The target is an SRPBCC family protein from an unclassified Streptomyces.

Target sequence: MPDFEFSTHIDAPIERAWSVVSDIGGWPELTPSIDSVESLDTDSVLVGNRFSIKQPKLRQAVWTVTEIREGHSFTWESKSGGITTRGVHALTEENGGVKLTLSVHQSGVLAGIVGVLAGSTTRRYLSLEGNGIKKHSEQAAS

Starting nanobody, numbered sequentially along the chain: QVQLVESGGGLVQVGGSLRLSCVVSGSKPRAYFMGWYRQAPGKRREMVADIISSRSTFYAGSVKGRFTISRDNAKKTSYLQMNNVKPEDTGVYYCRLLTFSDYWGQGTQVTVSS

A model of the two together, with the target as the first chain:
Amino acid sequence: MPDFEFSTHIDAPIERAWSVVSDIGGWPELTPSIDSVESLDTDSVLVGNRFSIKQPKLRQAVWTVTEIREGHSFTWESKSGGITTRGVHALTEENGGVKLTLSVHQSGVLAGIVGVLAGSTTRRYLSLEGNGIKKHSEQAAS
Amino acid sequence: QVQLVESGGGLVQVGGSLRLSCVVSGSKPRAYFMGWYRQAPGKRREMVADIISSRSTFYAGSVKGRFTISRDNAKKTSYLQMNNVKPEDTGVYYCRLLTFSDYWGQGTQVTVSS
């Protein structure tokens, strides 16, 4: 069970949505919840590739891709201060488009304390990111 | 403040070519999404082509293989190369820039004549 989850419908083909989701370096341009992204290896979403990410009010964090299902989902992890944060970006086909699901699970010695203190920020940032991905995936004029 | 200025529209013969430009001015937004849309009289504005930050391009089926979207990083400019134009390509062409906000240009008329 994730600690936090955001889901939304994207009115676009899965290939289009994946092109936006997997372009991690472009995310600062599509959501105010991410200030900067630096690729530490390559720009691609590949197992083992690392991204240094700064979000407002959060410490800079390094995220390592741990799993990918090409065209559908990727999982990555960040470890800091005895906390392991696992994030999943997943697309599933549904009527007329795709469902985007963003989820976060935290574990480790201090996870319970950090989850309580940062929970509302995490929920807000997931919705900003998910809505940004939706907005930039959809092509209709209105 | 961000402004989009389209240029390059005009009269073109069936089967001919035309190149539209969209210049982003004002502040220097780093645009994730740049797109071209068109509107014929009495019809809804429709997507023609777009290009996103990873340089992936997408086209409406009616223009695929005839139109090419591109961007010039140094000039903050999007281009729509229109080849082998048809009468149904006639309309007002709008560029679109999507950041956190949605920006549209004023449009440029393209008229395809026989």
């Amino acid at each position: 069970m994730p600690d936090f989850e955001f889901s939304t419908h994207i009115d676009a083909p899965i290939e289009r949505a994946w092109s936006v989701v997997s372009d991690i370096g472009g995310w600062p341009e599509l959501t105010p919840s991410i200030d900067s992204v630096e690729s530490l290896d390559t720009d691609s979403v590949l197992v083992g590739n690392r991204f240094s990410i700064k979000q407002p009010k959060l410490r800079q964090a390094v995220w390592t891709v741990t799993e990918i299902r090409e065209g559908h989902s990727f999982t990555w992890e960040s470890k800091s201060g005895g906390i392991t944060t696992r994030g999943v970006h997943a697309l599933t086909e549904e009527n007329g488009g795709v469902k985007l699901t963003l989820s976060v699970h935290q574990s480790g010695v201090l996870a319970g304390i950090v989850g309580v203190l940062a929970g509302s920020t995490t929920r807000r940032y997931l919705s900003l990111e998910g809505n940004g991905i939706k907005k930039h995936s959809e092509q209709a004029a209105s | 403040q961000v402004q989009l200025v389209e240029s390059g529209g005009g009269l073109v013969q069936v089967g001919g070519s035309l190149r539209l430009s969209c210049v982003v001015s004002g502040s220097k937004p780093r645009a994730y999404f740049m797109g071209w849309y068109r509107q014929a009289p009495g019809k809804r504005r429709e997507m023609v082509a777009d290009i996103i930050s990873s340089r992936s391009t997408f086209y409406a089926g009616s223009v695929k293989g005839r139109f090419t979207i591109s961007r010039d990083n140094a000039k903050k400019t999007s281009y729509l190369q229109m080849n082998n134009v048809k009468p149904e390509d006639t309309g007002v062409y709008y560029c679109r820039l999507l950041t956190f906000s949605d920006y549209w240009g004023q449009g440029t008329q393209v008229t395809v004549s026989s």

All structures and binding outcomes described here are computed predictions, and none has been measured experimentally.

## Step 1: I52L and F100L

Binder Ile52 in CDR2 rests against target Ser19, while Phe100 in CDR3 covers target Leu30, Thr31 and Pro32 and hydrogen-bonds through its backbone to Lys135. With both replaced by leucine, predicted binding is stronger, and this variant becomes the parent, the best design so far. Leu52 still touches Ser19. Leu100 keeps the packing, adds target Glu29 and trades the Lys135 bond for one to the Glu29 backbone. A smaller hydrophobic side chain may fit this patch better, although neither substitution is tested alone.

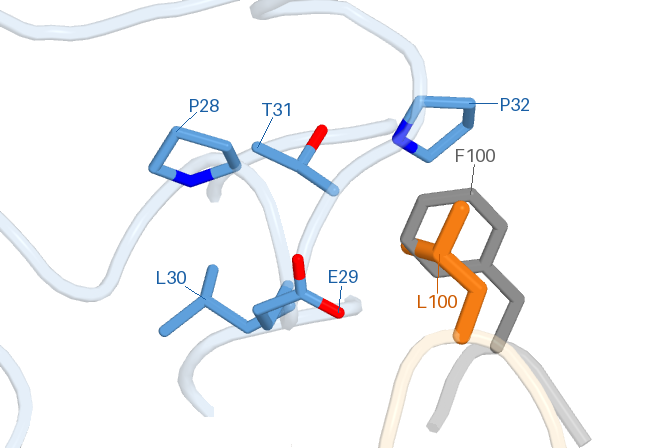
F100L beside target Pro28 to Pro32, with the old side chain gray, the new one orange and target residues blue. In every panel, a dashed line is a polar contact in that particular model; the text counts only contacts that most of the models share.

## Step 2: D50N, F58M, T99N and L100F

In CDR2, binder Asp50 forms a salt bridge with target Arg16 and a hydrogen bond with Gln139, and Phe58 lies against target Arg16 and Ser19. In CDR3, the Thr99 backbone bonds to target His136, and Leu100 spans target Glu29 to Pro32. The modelled interaction gets weaker, so the parent stays. Asn50 keeps only a hydrogen bond to Arg16, Met58 exchanges Ser19 for target Pro13, and Phe100 packs only against Pro32. These losses probably outweigh the new bond from Asn99 to Glu29.

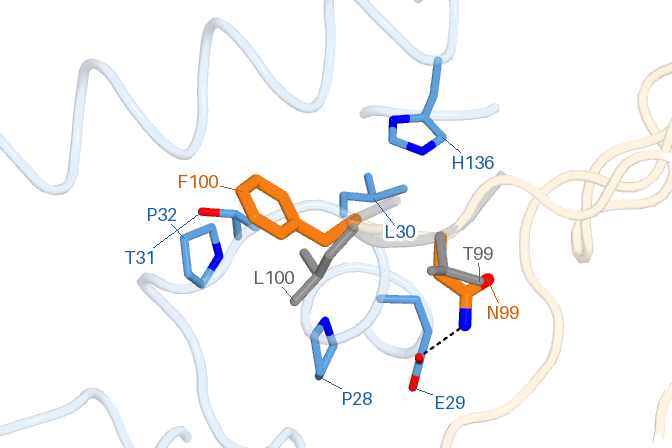
L100F and T99N with target Pro28 to Pro32 and His136.

## Step 3: Y32I and S53P

Binder Tyr32 in CDR1 touches target Val20, Gly26, Leu30 and His136, and Ser53 in CDR2 hydrogen-bonds to target Asp23. Predicted binding is essentially unchanged, and the parent is kept. Ile32 makes no lasting contact, Pro53 meets Gly26, and binder Leu52 and Ser54 gain contacts with Val20 and Asp23, respectively. Either these compensate or the tyrosine contributes little.

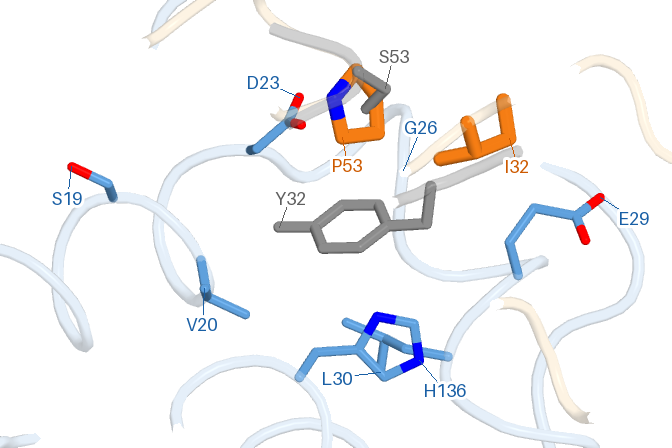
Y32I and S53P near target Val20, Asp23, Gly26, Leu30 and His136.

## Step 4: F33I

Binder Phe33 in CDR1 sits against target His136. Isoleucine here makes predicted binding stronger and is carried forward. Ile33 touches the same histidine, and binder Tyr32 gains contact with target Glu29. The branched side chain may fit better than a ring, but the contacts alone do not explain the gain.

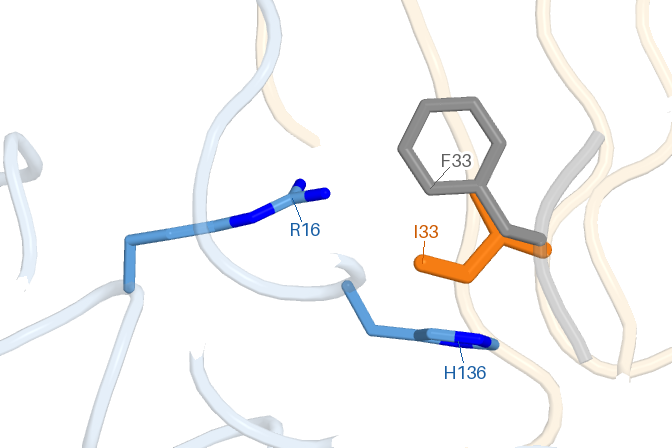
F33I with target Arg16 and His136.

## Step 5: L52W and T99S

Binder Leu52 contacts target Ser19 and Val20, and the Thr99 backbone bonds to target His136. Predicted binding is much weaker, and both substitutions are discarded. No reliable binding arrangement emerges, so new contacts cannot be assigned. The bulky indole may not fit against the target helix, though the two changes are not separated.

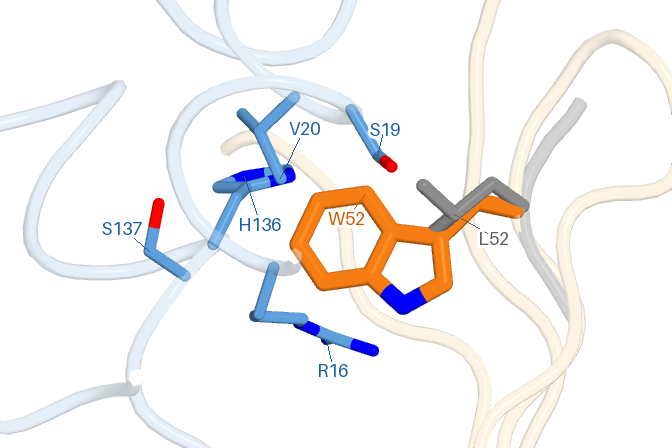
L52W, superimposed on the parent's pose, near target Arg16, Ser19, Val20 and His136.

## Step 6: Y32G, S54N, R55G and T99S

Binder Tyr32 bonds to the backbone of target Val20 and touches Val20, Gly26, Glu29, Leu30 and His136. In CDR2, Ser54 lies against target Asp23 and Arg55 has no regular partner, while Thr99 retains its bond to His136. The modelled interaction gets stronger, and all four substitutions enter the parent. Gly32 only grazes Glu29, Asn54 stays against Asp23, Gly55 remains free of contacts, and Ser99 keeps the His136 bond while reaching Glu29. The glycines might let the loops settle more easily, but no single change can be credited.

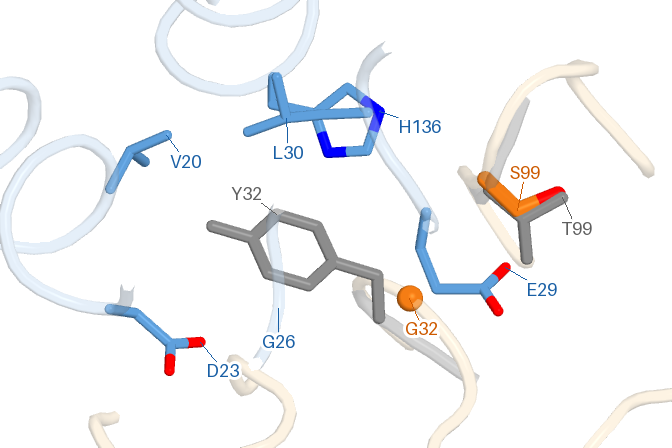
Y32G and T99S with target Val20, Gly26, Glu29, Leu30 and His136.

## Step 7: S53Q and N54G

Binder Ser53 and Asn54 both engage target Asp23, by a hydrogen bond and by packing, respectively. The pair of substitutions leaves predicted binding about level and is not adopted. Gln53 meets target Gly26, and the Gly54 backbone bonds to Asp23, so one hydrogen bond may simply replace another.

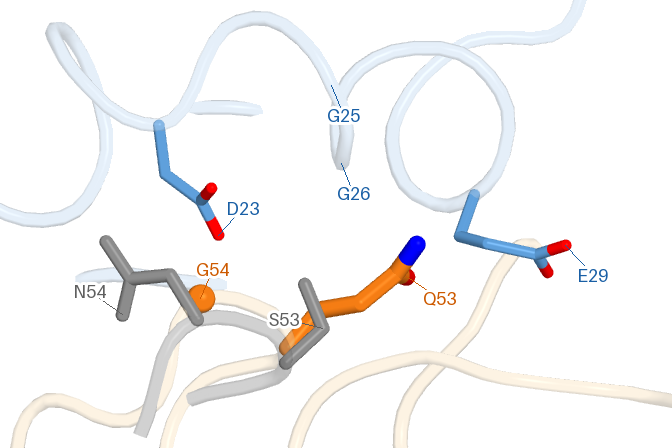
S53Q and N54G beside target Asp23, Gly25, Gly26 and Glu29.

## Step 8: D50S and L98Y

Binder Asp50 links target Arg16 and Gln139, and Leu98 in CDR3 rests on target Lys135 and His136. Predicted binding is weaker than for the parent, which is retained. The nanobody shifts, with Ser50 bonding to the backbone of target Ala140 and Tyr98 touching His136 and Gln139. Binder framework residue Tyr37 loses target Gln139 and Ala141. The missing charge, the larger ring or both could drive this displacement.

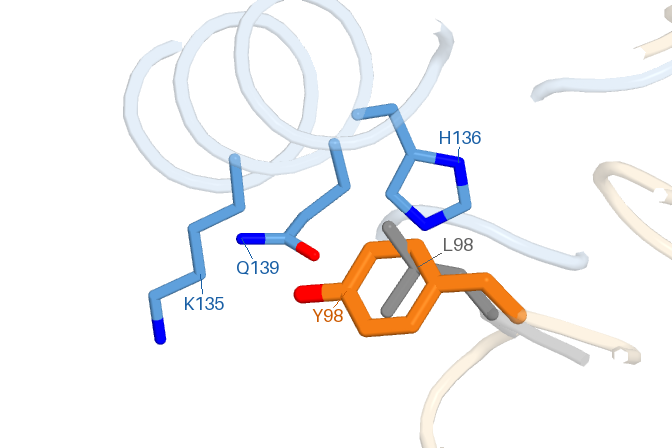
L98Y with target Lys135, His136 and Gln139.

## Step 9: G32T and L52M

Binder Gly32 has only marginal contact with target Glu29, and Leu52 covers target Ser19 and Val20. Here the modelled interaction gets weaker, and neither substitution is kept. Met52 preserves leucine's contacts and Thr32 finds no stable partner. Binder Ser53 and Asn54 lose target Asp23, and Ser99 loses Glu29, suggesting that the neighboring loops are disturbed.

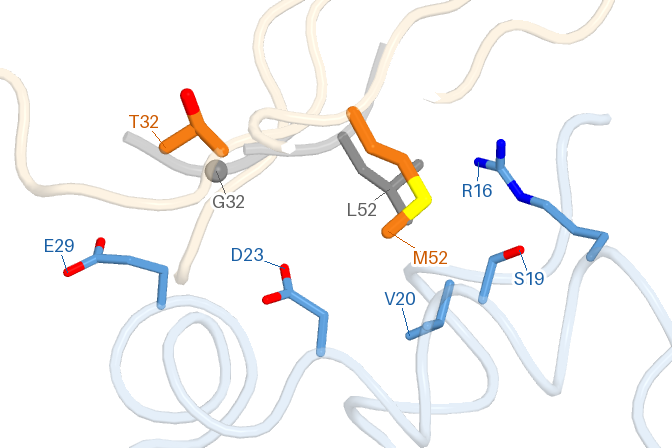
L52M and G32T near target Ser19, Val20, Asp23 and Glu29.

## Step 10: K28F, I33T, R96K and L100Y

Binder Lys28 in CDR1 brushes target Glu29, and Arg96 in CDR3 brushes target Gln139 and Ala140. Ile33 contacts target His136, and Leu100 covers target Glu29 to Pro32. Predicted binding is far weaker, leaving the parent in place. Phe28 and Lys96 lack persistent contacts, Thr33 scarcely reaches His136, and binder Tyr37 loses target Gln139 and Ala141. These losses apparently outweigh Tyr100 retaining most of its patch and binder Asp102 gaining a salt bridge with target Lys135.

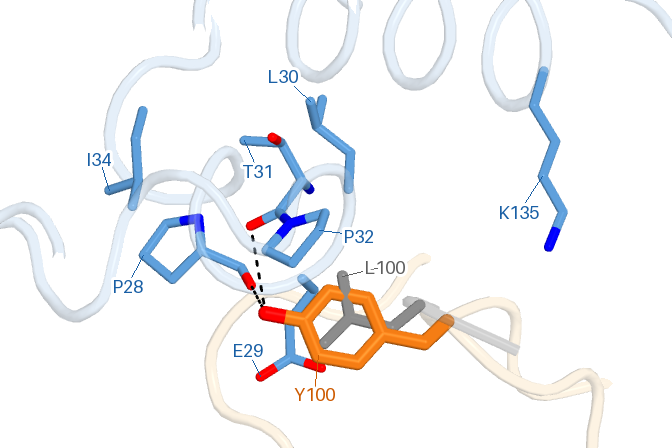
L100Y with target Pro28 to Pro32, Ile34 and Lys135.

## Step 11: L52W and F58H

Binder Leu52 and Phe58 together cover target Arg16, Ser19 and Val20. The modelled interaction gets much weaker, and the variant is dropped. As in step 5, no dependable complex is obtained. Tryptophan at position 52 is common to both, making its bulk the likely cause, while the effect of His58 remains unknown.

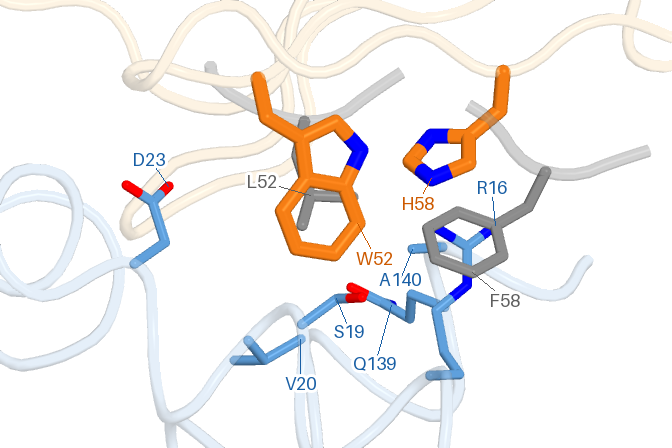
L52W and F58H near target Arg16, Ser19, Val20 and Asp23.

## Step 12: I33V and D50N

Binder Ile33 touches target His136, and Asp50 pairs with target Arg16 and Gln139. With these substitutions predicted binding is far weaker, so the parent stands. Val33 still meets His136 and Asn50 bonds to Gln139, but the salt bridge is gone. Binder framework residues Tyr37 and Met47 lose their packing against Gln139, and Arg45 loses target Ala141. Removing the charge is the likelier cause, although the smaller valine may contribute.

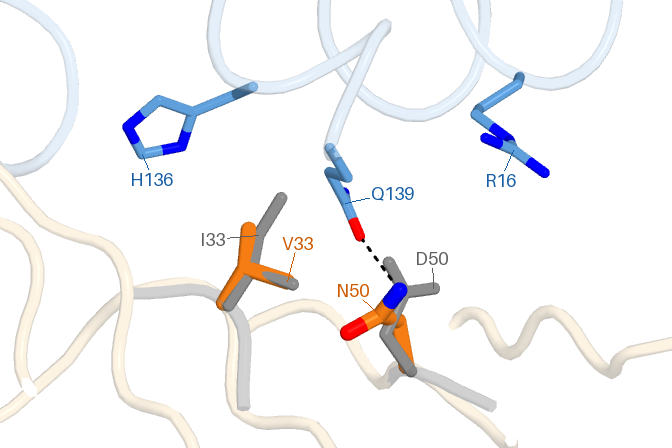
D50N and I33V with target Arg16, His136 and Gln139.

## Step 13: S99T

Binder Ser99 touches target Glu29 and bonds through its backbone to His136. Restoring threonine makes no appreciable difference to predicted binding, and serine stays. Thr99 keeps both contacts, suggesting that the gain in step 6 came from the other substitutions.

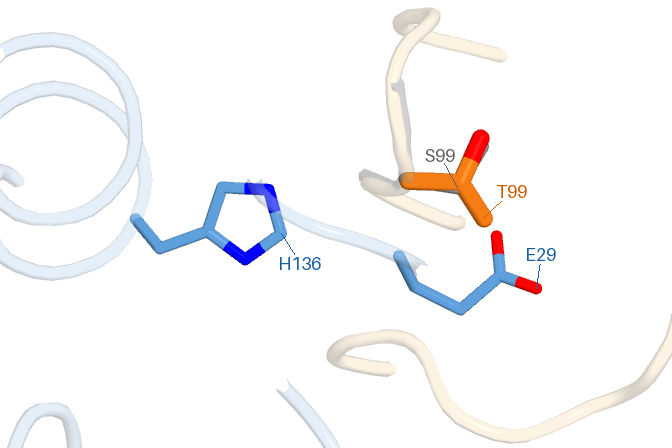
S99T with target Glu29 and His136.

## Step 14: S53P

Binder Ser53 hydrogen-bonds to target Asp23. The modelled interaction is about the same with proline, and the parent is unchanged. Pro53 only skims Asp23, so this bond appears dispensable, consistent with steps 3 and 7.

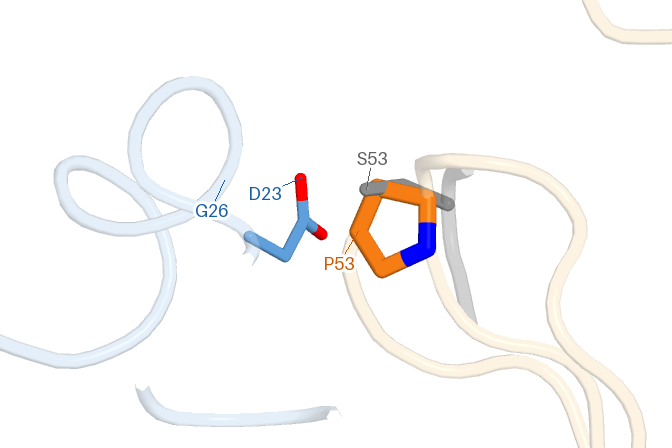
S53P beside target Asp23 and Gly26.

## Step 15: D50E

Binder Asp50 again spans target Arg16 and Gln139. Glutamate makes predicted binding weaker and is not retained. Glu50 keeps the salt bridge but loses the Gln139 bond, and binder Tyr37 moves from target Gln139 and Ala141 to Ala140. Charge alone thus seems insufficient, as the extra methylene probably misaligns the surrounding contacts.

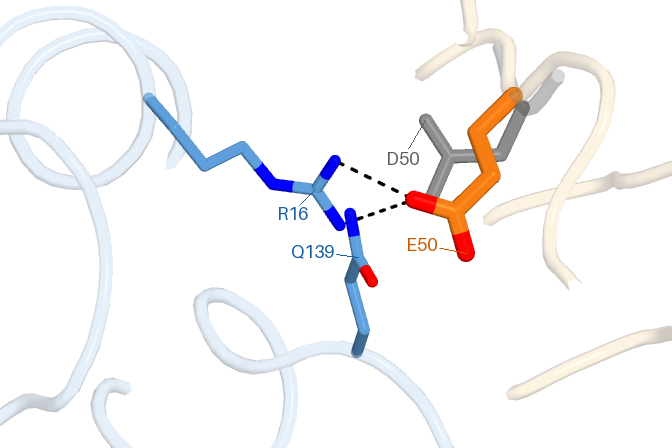
D50E with target Arg16 and Gln139.

## Resulting design and target preferences

The best design is that of step 6, carrying Y32G, F33I, I52L, S54N, R55G, T99S and F100L. Its interface is modelled with confidence, and its predicted binding is much stronger than at the start.

Final sequence: QVQLVESGGGLVQVGGSLRLSCVVSGSKPRAGIMGWYRQAPGKRREMVADILSNGSTFYAGSVKGRFTISRDNAKKTSYLQMNNVKPEDTGVYYCRLLSLSDYWGQGTQVTVSS

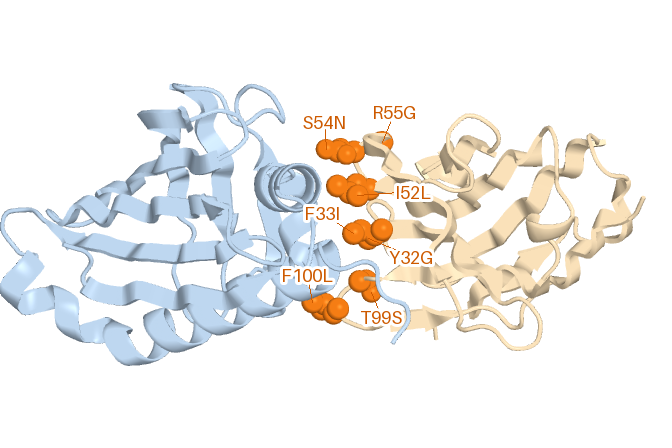
The whole final complex, with the target pale blue, the binder pale orange and side chains differing from the start as orange spheres.

The predictions favor aspartate at binder position 50, with the charge and length to engage both target Arg16 and Gln139. They also favor medium-sized aliphatic side chains: Ile33 against target His136, Leu52 against Ser19 and Val20, Leu98 against Lys135 and His136, and Leu100 against Glu29 to Pro32. Only the preferences at positions 33 and 50 rest on single substitutions.

Binder Phe58 covers target Arg16 and Ser19, and the unaltered Arg30 forms a salt bridge with target Asp23. Binder framework residues Tyr37, Arg45, Met47 and Trp104 hold the target's tail at Gln139 and Ala141. Binder positions 53 and 54 appear tolerant, position 99 accepts serine or threonine, and position 32 needs no large side chain.

The predictions argue against replacing binder Asp50, placing tryptophan at position 52, or making changes that pull binder Tyr37 away from target Gln139.